The target was the HMA domain-containing protein from Chitinophaga.

Target sequence: MYNVRLNYSLLFLCLFFFNACAEDHASLRKSIHSLDADMLSTGTYVIIPNQGCEGCISQAEAFVKKNITKDNIRYVFTRIQSTKLLKIKLGNDIMSSRKILLDTANTIEYPDKKNDIYPMIVTVSDHKVSRITYQSPTTGGLTELLNDK

Starting minibinder sequence: DILELFYKRIARILEKLLKFVRKEVKKPKKKDKKELVLYILKLVESIQRIFDIFSQKFAENDDKLKDADKKIRRLFQEIFRELEKLLDD

Folding the sequences together gives this model.
Amino acid sequence: MYNVRLNYSLLFLCLFFFNACAEDHASLRKSIHSLDADMLSTGTYVIIPNQGCEGCISQAEAFVKKNITKDNIRYVFTRIQSTKLLKIKLGNDIMSSRKILLDTANTIEYPDKKNDIYPMIVTVSDHKVSRITYQSPTTGGLTELLNDK
Amino acid sequence: DILELFYKRIARILEKLLKFVRKEVKKPKKKDKKELVLYILKLVESIQRIFDIFSQKFAENDDKLKDADKKIRRLFQEIFRELEKLLDD
């Protein structure tokens, strides 16, 4: 009975596994929504830690300055040491933008702790997290974001 | 031990930096110190980001490094706090 050809029961099991993987990011989505009440239905959130890969984080901070006018990208600064010092570093104009979100309560949790030293690029589609990439020495998540066409 | 030497050197650099910033805080506030704060902030954050990579990899597994790690984290916090004072009106 159960070792006959592929049937709908096996397909349902595969779908359950798919759904479980997709729901692995619900905690991250909820954290972003708690910081951004008007969360993008489709767009990108760039999560920028204060601690970690110096070159990667500096690249993300420069990216913010260059791309602040893009409407489909928002920025979450997490593990902030000092909001006052962050303002000096980024400038008042950027810090007053609606696209800048400050995770002062440290609610952002990375899916994998090994990656929590890197800027994280979170792609949202239809109010759900669809893709996570990183800006690291071996991955170019920010570069890919600019070159998506 | 190379890791203990690395931690001692970082601590000494940060202690000197903290002393310098505290000295600047005590000076009469006659000029805007934004550029000085930004310069020191960039330097300290660069050191902190390198340190955090090393701390994540090594200090969790070495009890000798844990006390030095805590001292360095406190020094970072003290420097940031003193830098904020240079920005106060």

Every structure and binding outcome described here came from a computed prediction, not from a measurement.

## Step 1: positions 84 and 87

The binder received aspartate in place of Glu84 and lysine in place of Leu87. Glu84 had hydrogen-bonded to target Ser82 and touched Lys84, while Leu87 had rested on target Lys84 and Ile88. The variant scored far below the starting design, with no reliable bound pose. Aspartate may have been too short for the bond, or the new lysine may have repelled target Lys84.

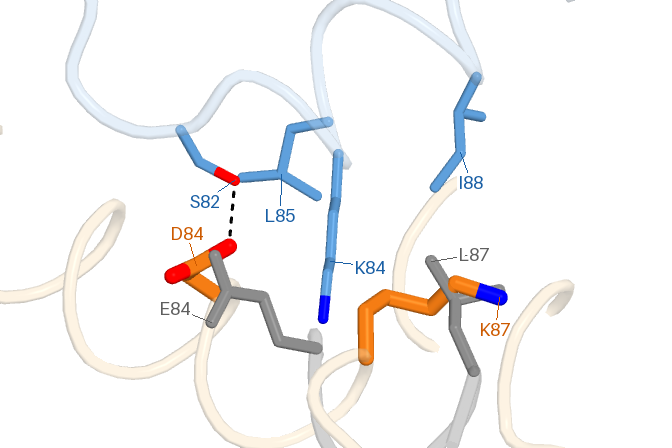
Aspartate in place of Glu84 and lysine in place of Leu87 near target Ser82, Lys84 and Ile88, with old side chains gray, new ones orange and target residues blue. Here and below, any dashes link polar atoms that lie close in one sampled model; some don't hold up in repeat predictions, and the text doesn't count them.

## Step 2: position 41

Methionine went in place of binder Leu41, which had lain against target Leu85 and Lys89. Computed binding went down sharply, and the binder could not be placed with confidence. Branched leucine probably fitted this surface better than a longer, more flexible chain.

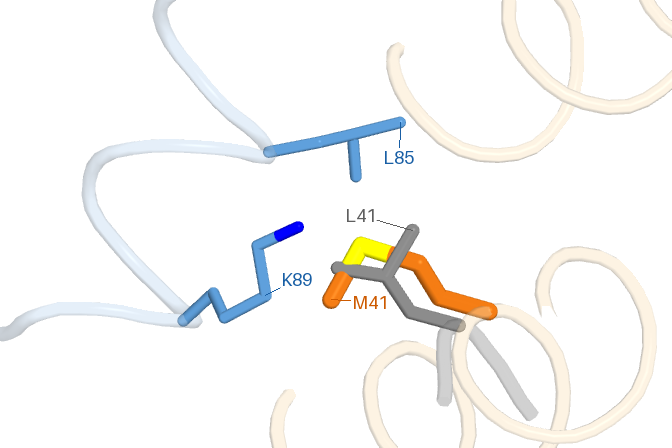
Methionine in place of Leu41, with target Leu85 and Lys89.

## Step 3: positions 45 and 87

This step put arginine in place of both Glu45 and Leu87 of the binder. Glu45 had formed a salt bridge with target Lys89 while lying near the like-charged Glu61, and Leu87 had touched target Lys84 and Ile88. The result scored far below the starting design and had no convincing pose. Either arginine could have been repelled by the target's lysines.

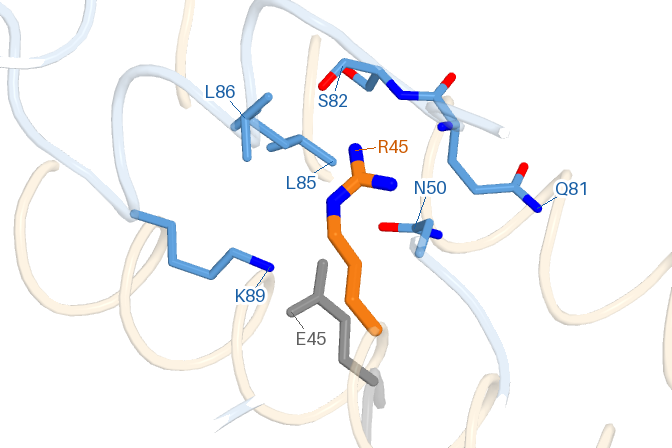
Arginine in place of Glu45, overlaid on the earlier design's pose near target Leu85 and Lys89.

## Step 4: positions 49 and 52

The binder took asparagine in place of Arg49 and alanine in place of Asp52, a neighbor of target Gln51. Arg49 had stretched across target Gln51, Gly52, Glu54 and Ile57, bonding to the Asn50 backbone and pairing with Glu61, close to the positive Lys89. Computed binding went up, and both substitutions were carried forward.

Asn49 hydrogen-bonded to the backbone of target Gly52 and touched Glu54, while Ala52 only grazed the target. Binder Glu45 also no longer sat near target Glu61. Relief of like-charge repulsion may have outweighed the lost salt bridge, though this step did not separate the two substitutions.

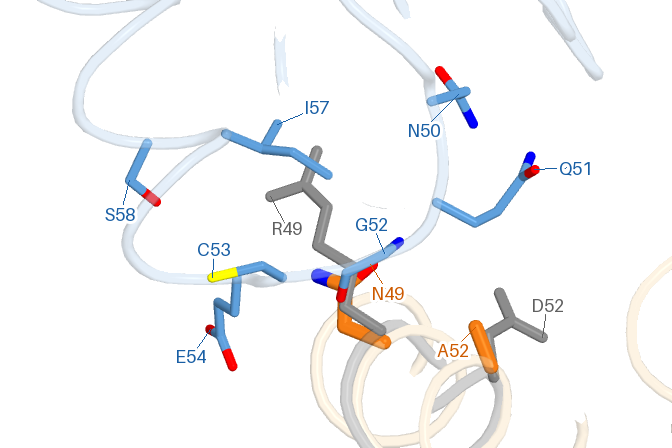
Asparagine in place of Arg49 and alanine in place of Asp52, with target Gln51, Gly52 and Glu54.

## Step 5: positions 38 and 48

Phenylalanine was tried in place of binder Leu38, and threonine in place of Gln48. Leu38 had contacted target Ile88, and Gln48 had touched target Gln51 and hydrogen-bonded to Gln81. The pair scored far below the best design so far. No dependable pose emerged, so the ring's bulk and threonine's short reach both remained possible causes.

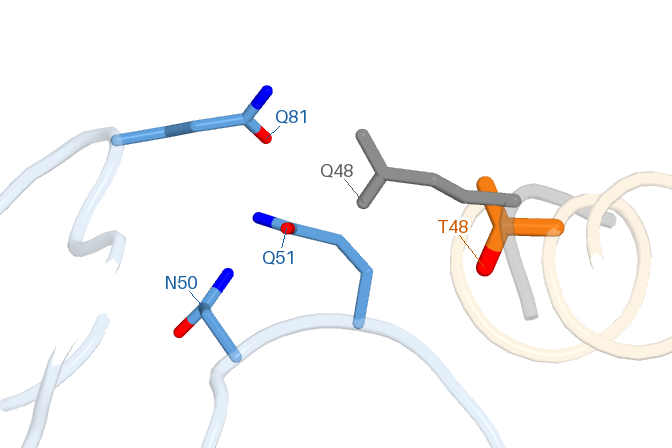
Threonine in place of Gln48, overlaid on the earlier design's pose near target Asn50, Gln51 and Gln81.

## Step 6: position 87

Isoleucine went in place of binder Leu87, which had leaned on target Ile88. Computed binding was essentially unchanged, and leucine stayed. Ile87 touched target Lys84 and Ile88, suggesting that a similarly sized hydrophobic side chain could do the same job.

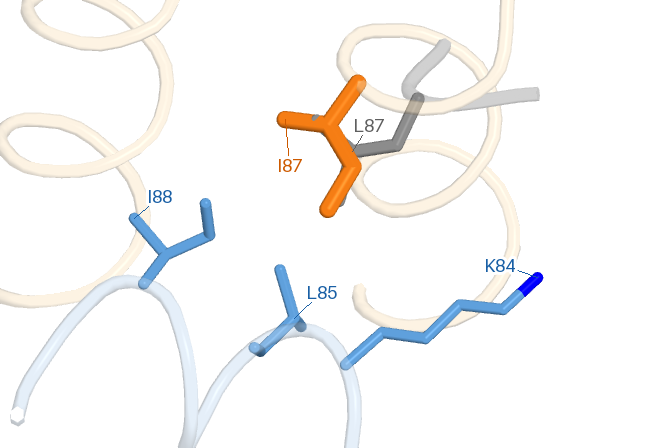
Isoleucine in place of Leu87, with target Lys84, Leu85 and Ile88.

## Step 7: position 84

The substitution was arginine in place of binder Glu84, which had hydrogen-bonded to target Ser82 and lain against Leu85. Computed binding went down steeply, leaving no trustworthy pose. Arginine removed a hydrogen-bond acceptor and probably brought unwelcome positive charge toward target Lys84.

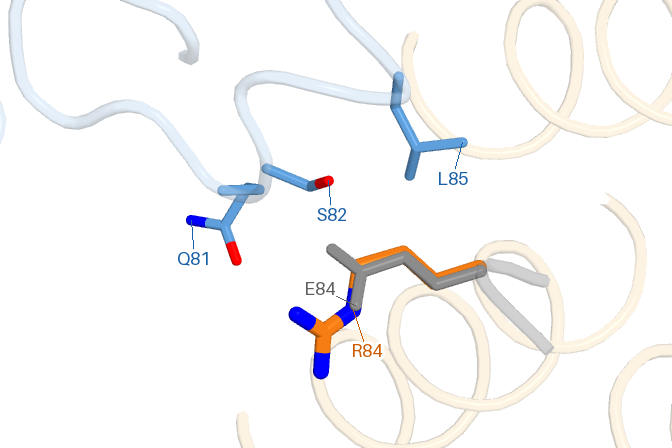
Arginine in place of Glu84, with target Gln81, Ser82 and Leu85.

## Step 8: position 48

The binder received arginine in place of Gln48, which had touched target Gln51 and bonded to Gln81. This scored below the best design so far. Arg48 still met target Gln51 but bonded to the Asn50 backbone instead, so losing contact with Gln81 was a plausible cost.

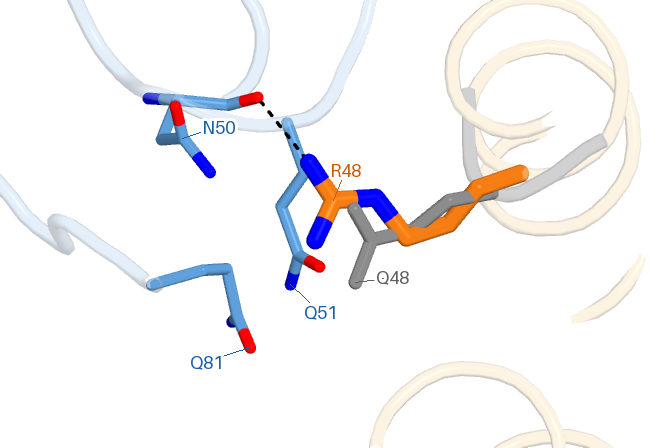
Arginine in place of Gln48, with target Asn50, Gln51 and Gln81.

## Step 9: positions 34 and 49

Tyrosine went in place of binder Lys34, and threonine in place of Asn49. Lys34 had rested on target Ile88, while Asn49 had bonded to the target's Gly52 backbone and touched Glu54. Computed binding went down by a large margin.

Tyr34 still met target Ile88, and Thr49 bonded to the backbones of target Gly52 and Glu54, but binder Ser46 lost its hydrogen bond to Glu54. That loss may have mattered, although neither substitution was tested alone.

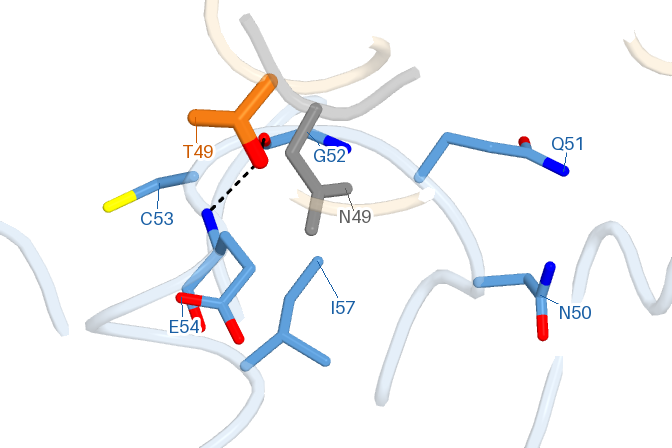
Threonine in place of Asn49, with target Gly52 and Glu54.

## Step 10: positions 37 and 38

The binder took leucine in place of Val37, which had grazed target Leu85, and tryptophan in place of Leu38, which had contacted target Ile88. The variant scored below the best design so far.

Trp38 stayed on target Ile88, while Leu37 made no lasting contact. Binder Lys34 left target Ile88, and binder Leu87 took over from Leu83 on target Leu85. The larger side chains may have shifted how the helices sat.

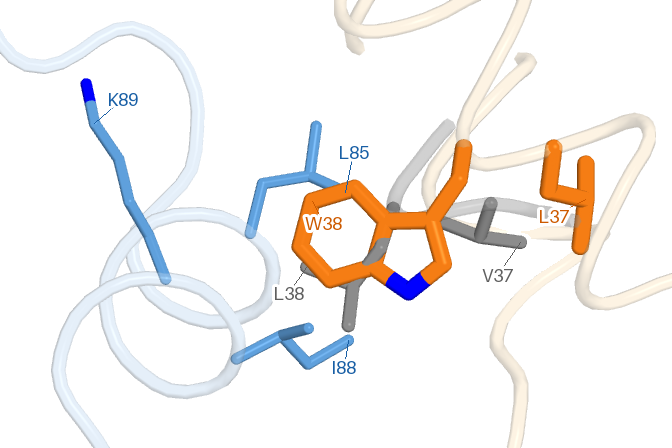
Leucine in place of Val37 and tryptophan in place of Leu38, with target Leu85, Ile88 and Lys89.

## Step 11: positions 41 and 87

This step combined methionine in place of binder Leu41 with alanine in place of Leu87. Leu41 had touched target Leu85 and Lys89, and Leu87 had touched target Ile88. Computed binding went down. Met41 kept the same partners, whereas Ala87 hardly reached target Ile88. Thinner hydrophobic coverage may have contributed, but methionine alone had also fared badly in step 2.

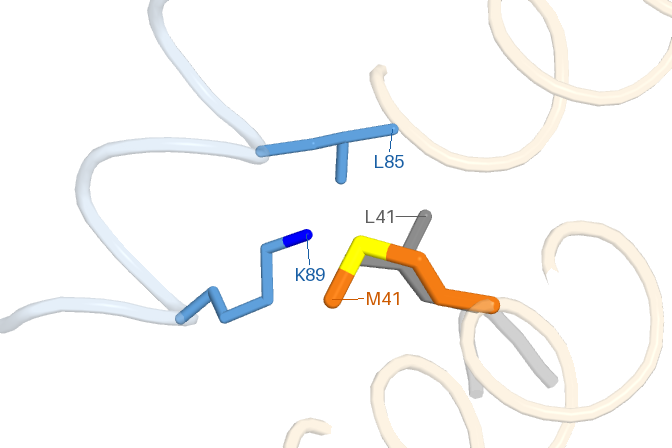
Methionine in place of Leu41, beside target Leu85 and Lys89.

## Step 12: position 83

Phenylalanine went in place of binder Leu83, which had sat against target Leu85. The design scored below the best so far. Phe83 had no consistent target contact, binder Leu87 gained contact with target Leu85, and binder Lys34 came off target Ile88. The ring probably fitted leucine's space poorly and disturbed nearby packing.

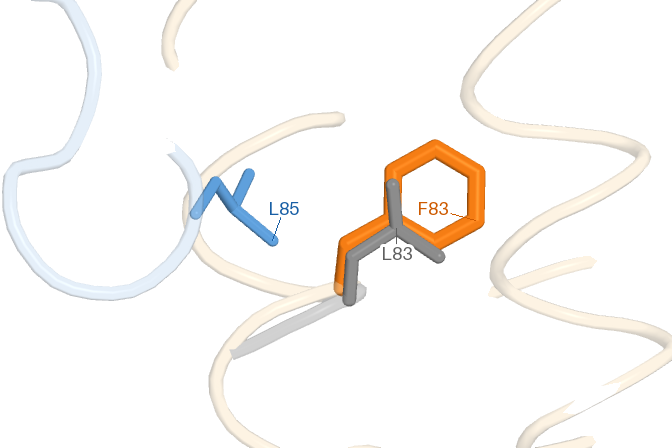
Phenylalanine in place of Leu83, with target Leu85.

## Step 13: position 80

The binder received tyrosine in place of Phe80, whose ring had rested on target Gln81 and Leu85. This scored above the best design so far and was kept. Tyr80 touched the same residues, so the contacts did not explain the gain. Its hydroxyl may have suited the polar surroundings of target Gln81.

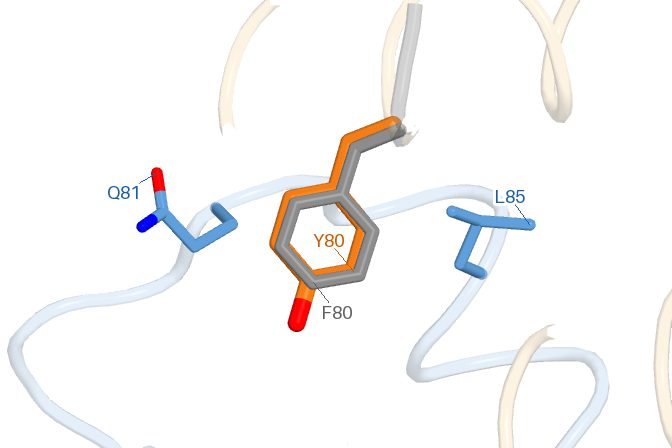
Tyrosine in place of Phe80, with target Gln81 and Leu85.

## Step 14: positions 46 and 56

Leucine was tried in place of binder Ser46, and tryptophan in place of Gln56. Ser46 had hydrogen-bonded to target Glu54. Gln56 had bonded to target Asp116 and the backbones of Lys113 and Lys114, and had also touched Ile117. Computed binding went down heavily.

Leu46 merely lay against target Glu54, and Trp56 against target Lys114. The lost hydrogen bonds were the likely cause, with each position's share unknown.

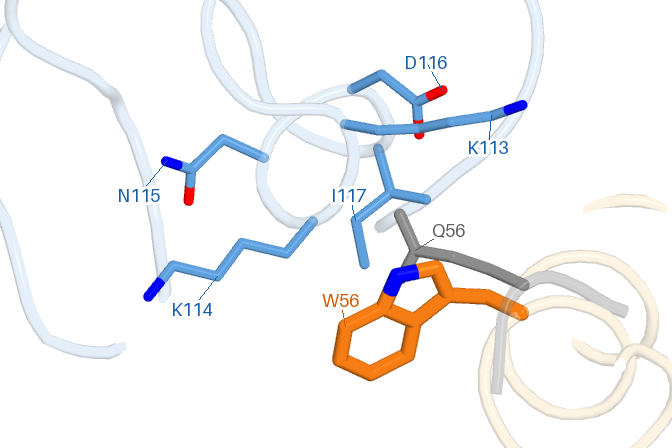
Tryptophan in place of Gln56, with target Lys113, Lys114, Asp116 and Ile117.

## Step 15: position 38

Valine went in place of binder Leu38, a partner of target Ile88. The variant scored below the best design so far. Val38 only brushed target Ile88, and although binder Gln48 regained a hydrogen bond to target Gln81, this apparently did not make up for the shorter reach.

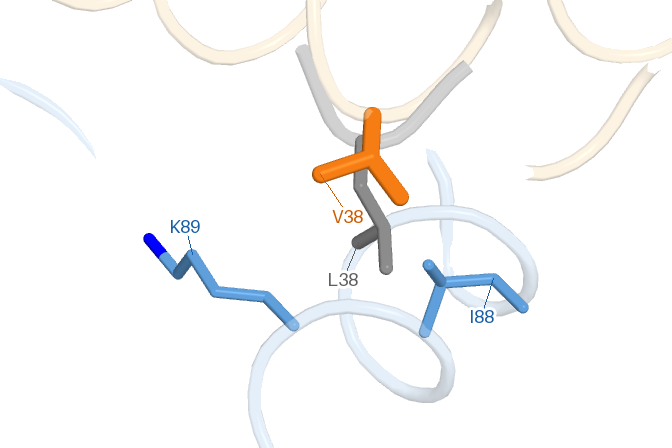
Valine in place of Leu38, with target Ile88 and Lys89.

## Step 16: position 49

Arginine returned in place of binder Asn49, which had bonded to the target's Gly52 backbone and touched Glu54. Computed binding went down, showing that asparagine was preferred with position 52 held fixed.

Arg49 recovered its salt bridge with target Glu61 but again lay near Lys89. Binder Glu45 was once more close to target Glu61, and binder Ser46 lost its bond to target Glu54. These costs probably exceeded the value of arginine's broader contact.

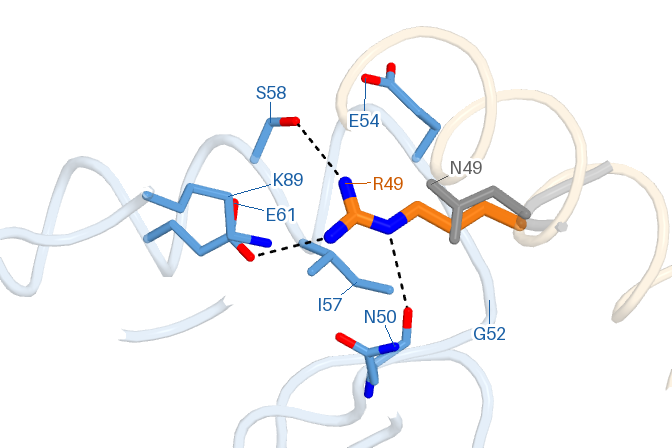
Arginine in place of Asn49, with target Gly52, Glu54, Glu61 and Lys89.

## Step 17: position 84

The binder took alanine in place of Glu84, which had hydrogen-bonded to target Ser82 and touched Lys84 and Leu85. It scored far below the best design so far. Ala84 scarcely reached those residues, and binder Ala52 lost contact with target Gln51. Since no positive charge was added, the drop suggested that glutamate's own interactions mattered.

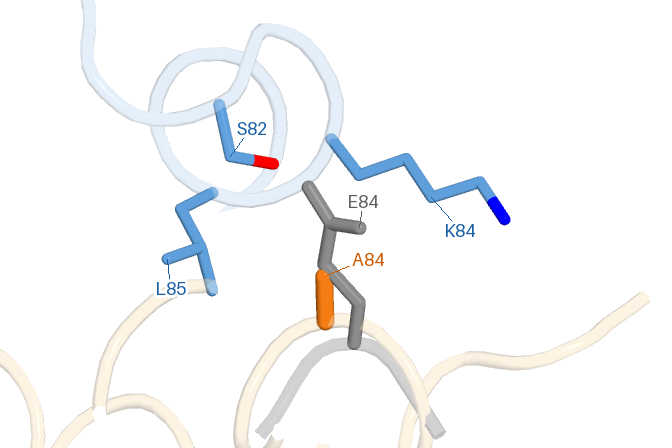
Alanine in place of Glu84, with target Ser82, Lys84 and Leu85.

## Step 18: position 38

Asparagine went in place of binder Leu38, which had lain against target Ile88. Computed binding went down sharply. Asn38 still touched target Ile88, so no lost contact explained the result. A polar amide was probably a poor match for that hydrophobic side chain, and may also have supported the helix less well.

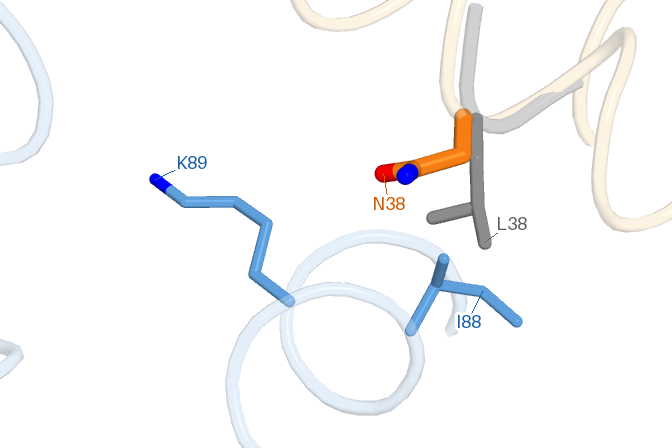
Asparagine in place of Leu38, with target Ile88 and Lys89.

## Step 19: position 48

The substitution was histidine in place of binder Gln48, which at this stage touched target Gln51. The variant scored far above the best design so far and replaced it. His48 lay against both Gln51 and Gln81 of the target. Its flat, polar ring may have spanned these two loops more steadily than flexible glutamine.

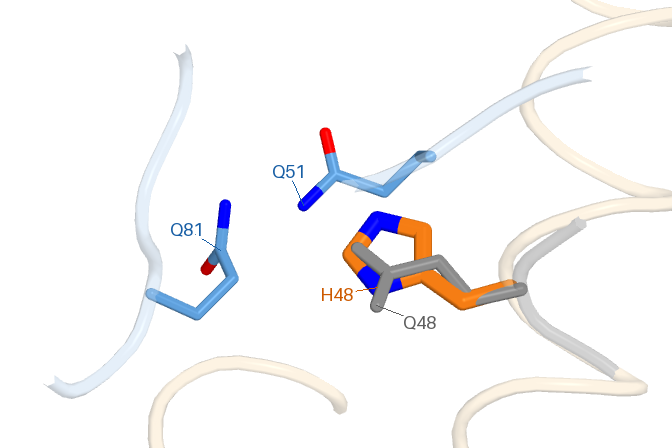
Histidine in place of Gln48, with target Gln51 and Gln81.

## The best design overall

Final sequence: DILELFYKRIARILEKLLKFVRKEVKKPKKKDKKELVLYILKLVESIHNIFAIFSQKFAENDDKLKDADKKIRRLFQEIYRELEKLLDD

This binder carried histidine in place of Gln48, asparagine in place of Arg49, alanine in place of Asp52 and tyrosine in place of Phe80. It scored far above the starting design, with a confidently predicted interface formed by its second and third helices.

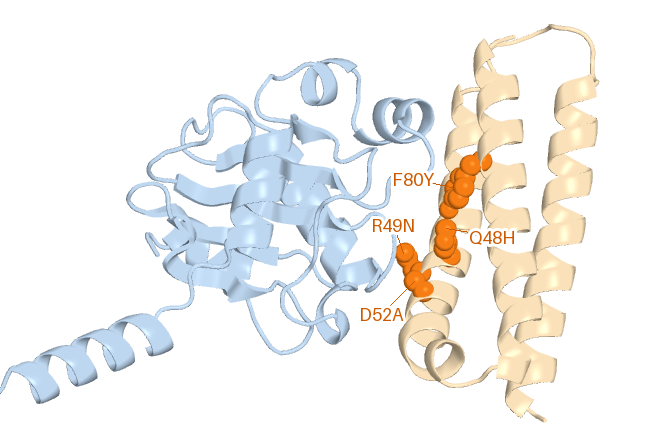
The whole final complex, with the target pale blue, the binder pale orange and side chains that differ from the start as orange spheres.

## What the predictions favored

Against the target's helical patch of Leu85, Ile88 and Lys89, the predictions favored medium-sized aliphatic side chains: leucine at binder positions 38, 41, 83 and 87, with isoleucine tolerated at 87. At the edge of this patch, they preferred tyrosine at 80 and glutamate at 84, bonded to target Ser82. Every variant that replaced that glutamate scored far lower.

Toward the target's loops, they favored polar side chains of modest size: histidine at 48 between target Gln51 and Gln81, and asparagine at 49 on the target's Gly52 backbone. Binder Ser46 and Gln56 supplied hydrogen bonds to target Glu54 and the Lys113 to Asp116 stretch, though they were only changed together. Binder Ala52 was never tested alone.

Designs predicted to bind better avoided shorter, polar or aromatic residues at 38, methionine at 41, phenylalanine at 83, and the exchange of hydrogen-bonding side chains for hydrophobic bulk. They also avoided added positive charge near target Lys84 and Lys89, which the final model paired with binder Asp88 and Glu45, respectively.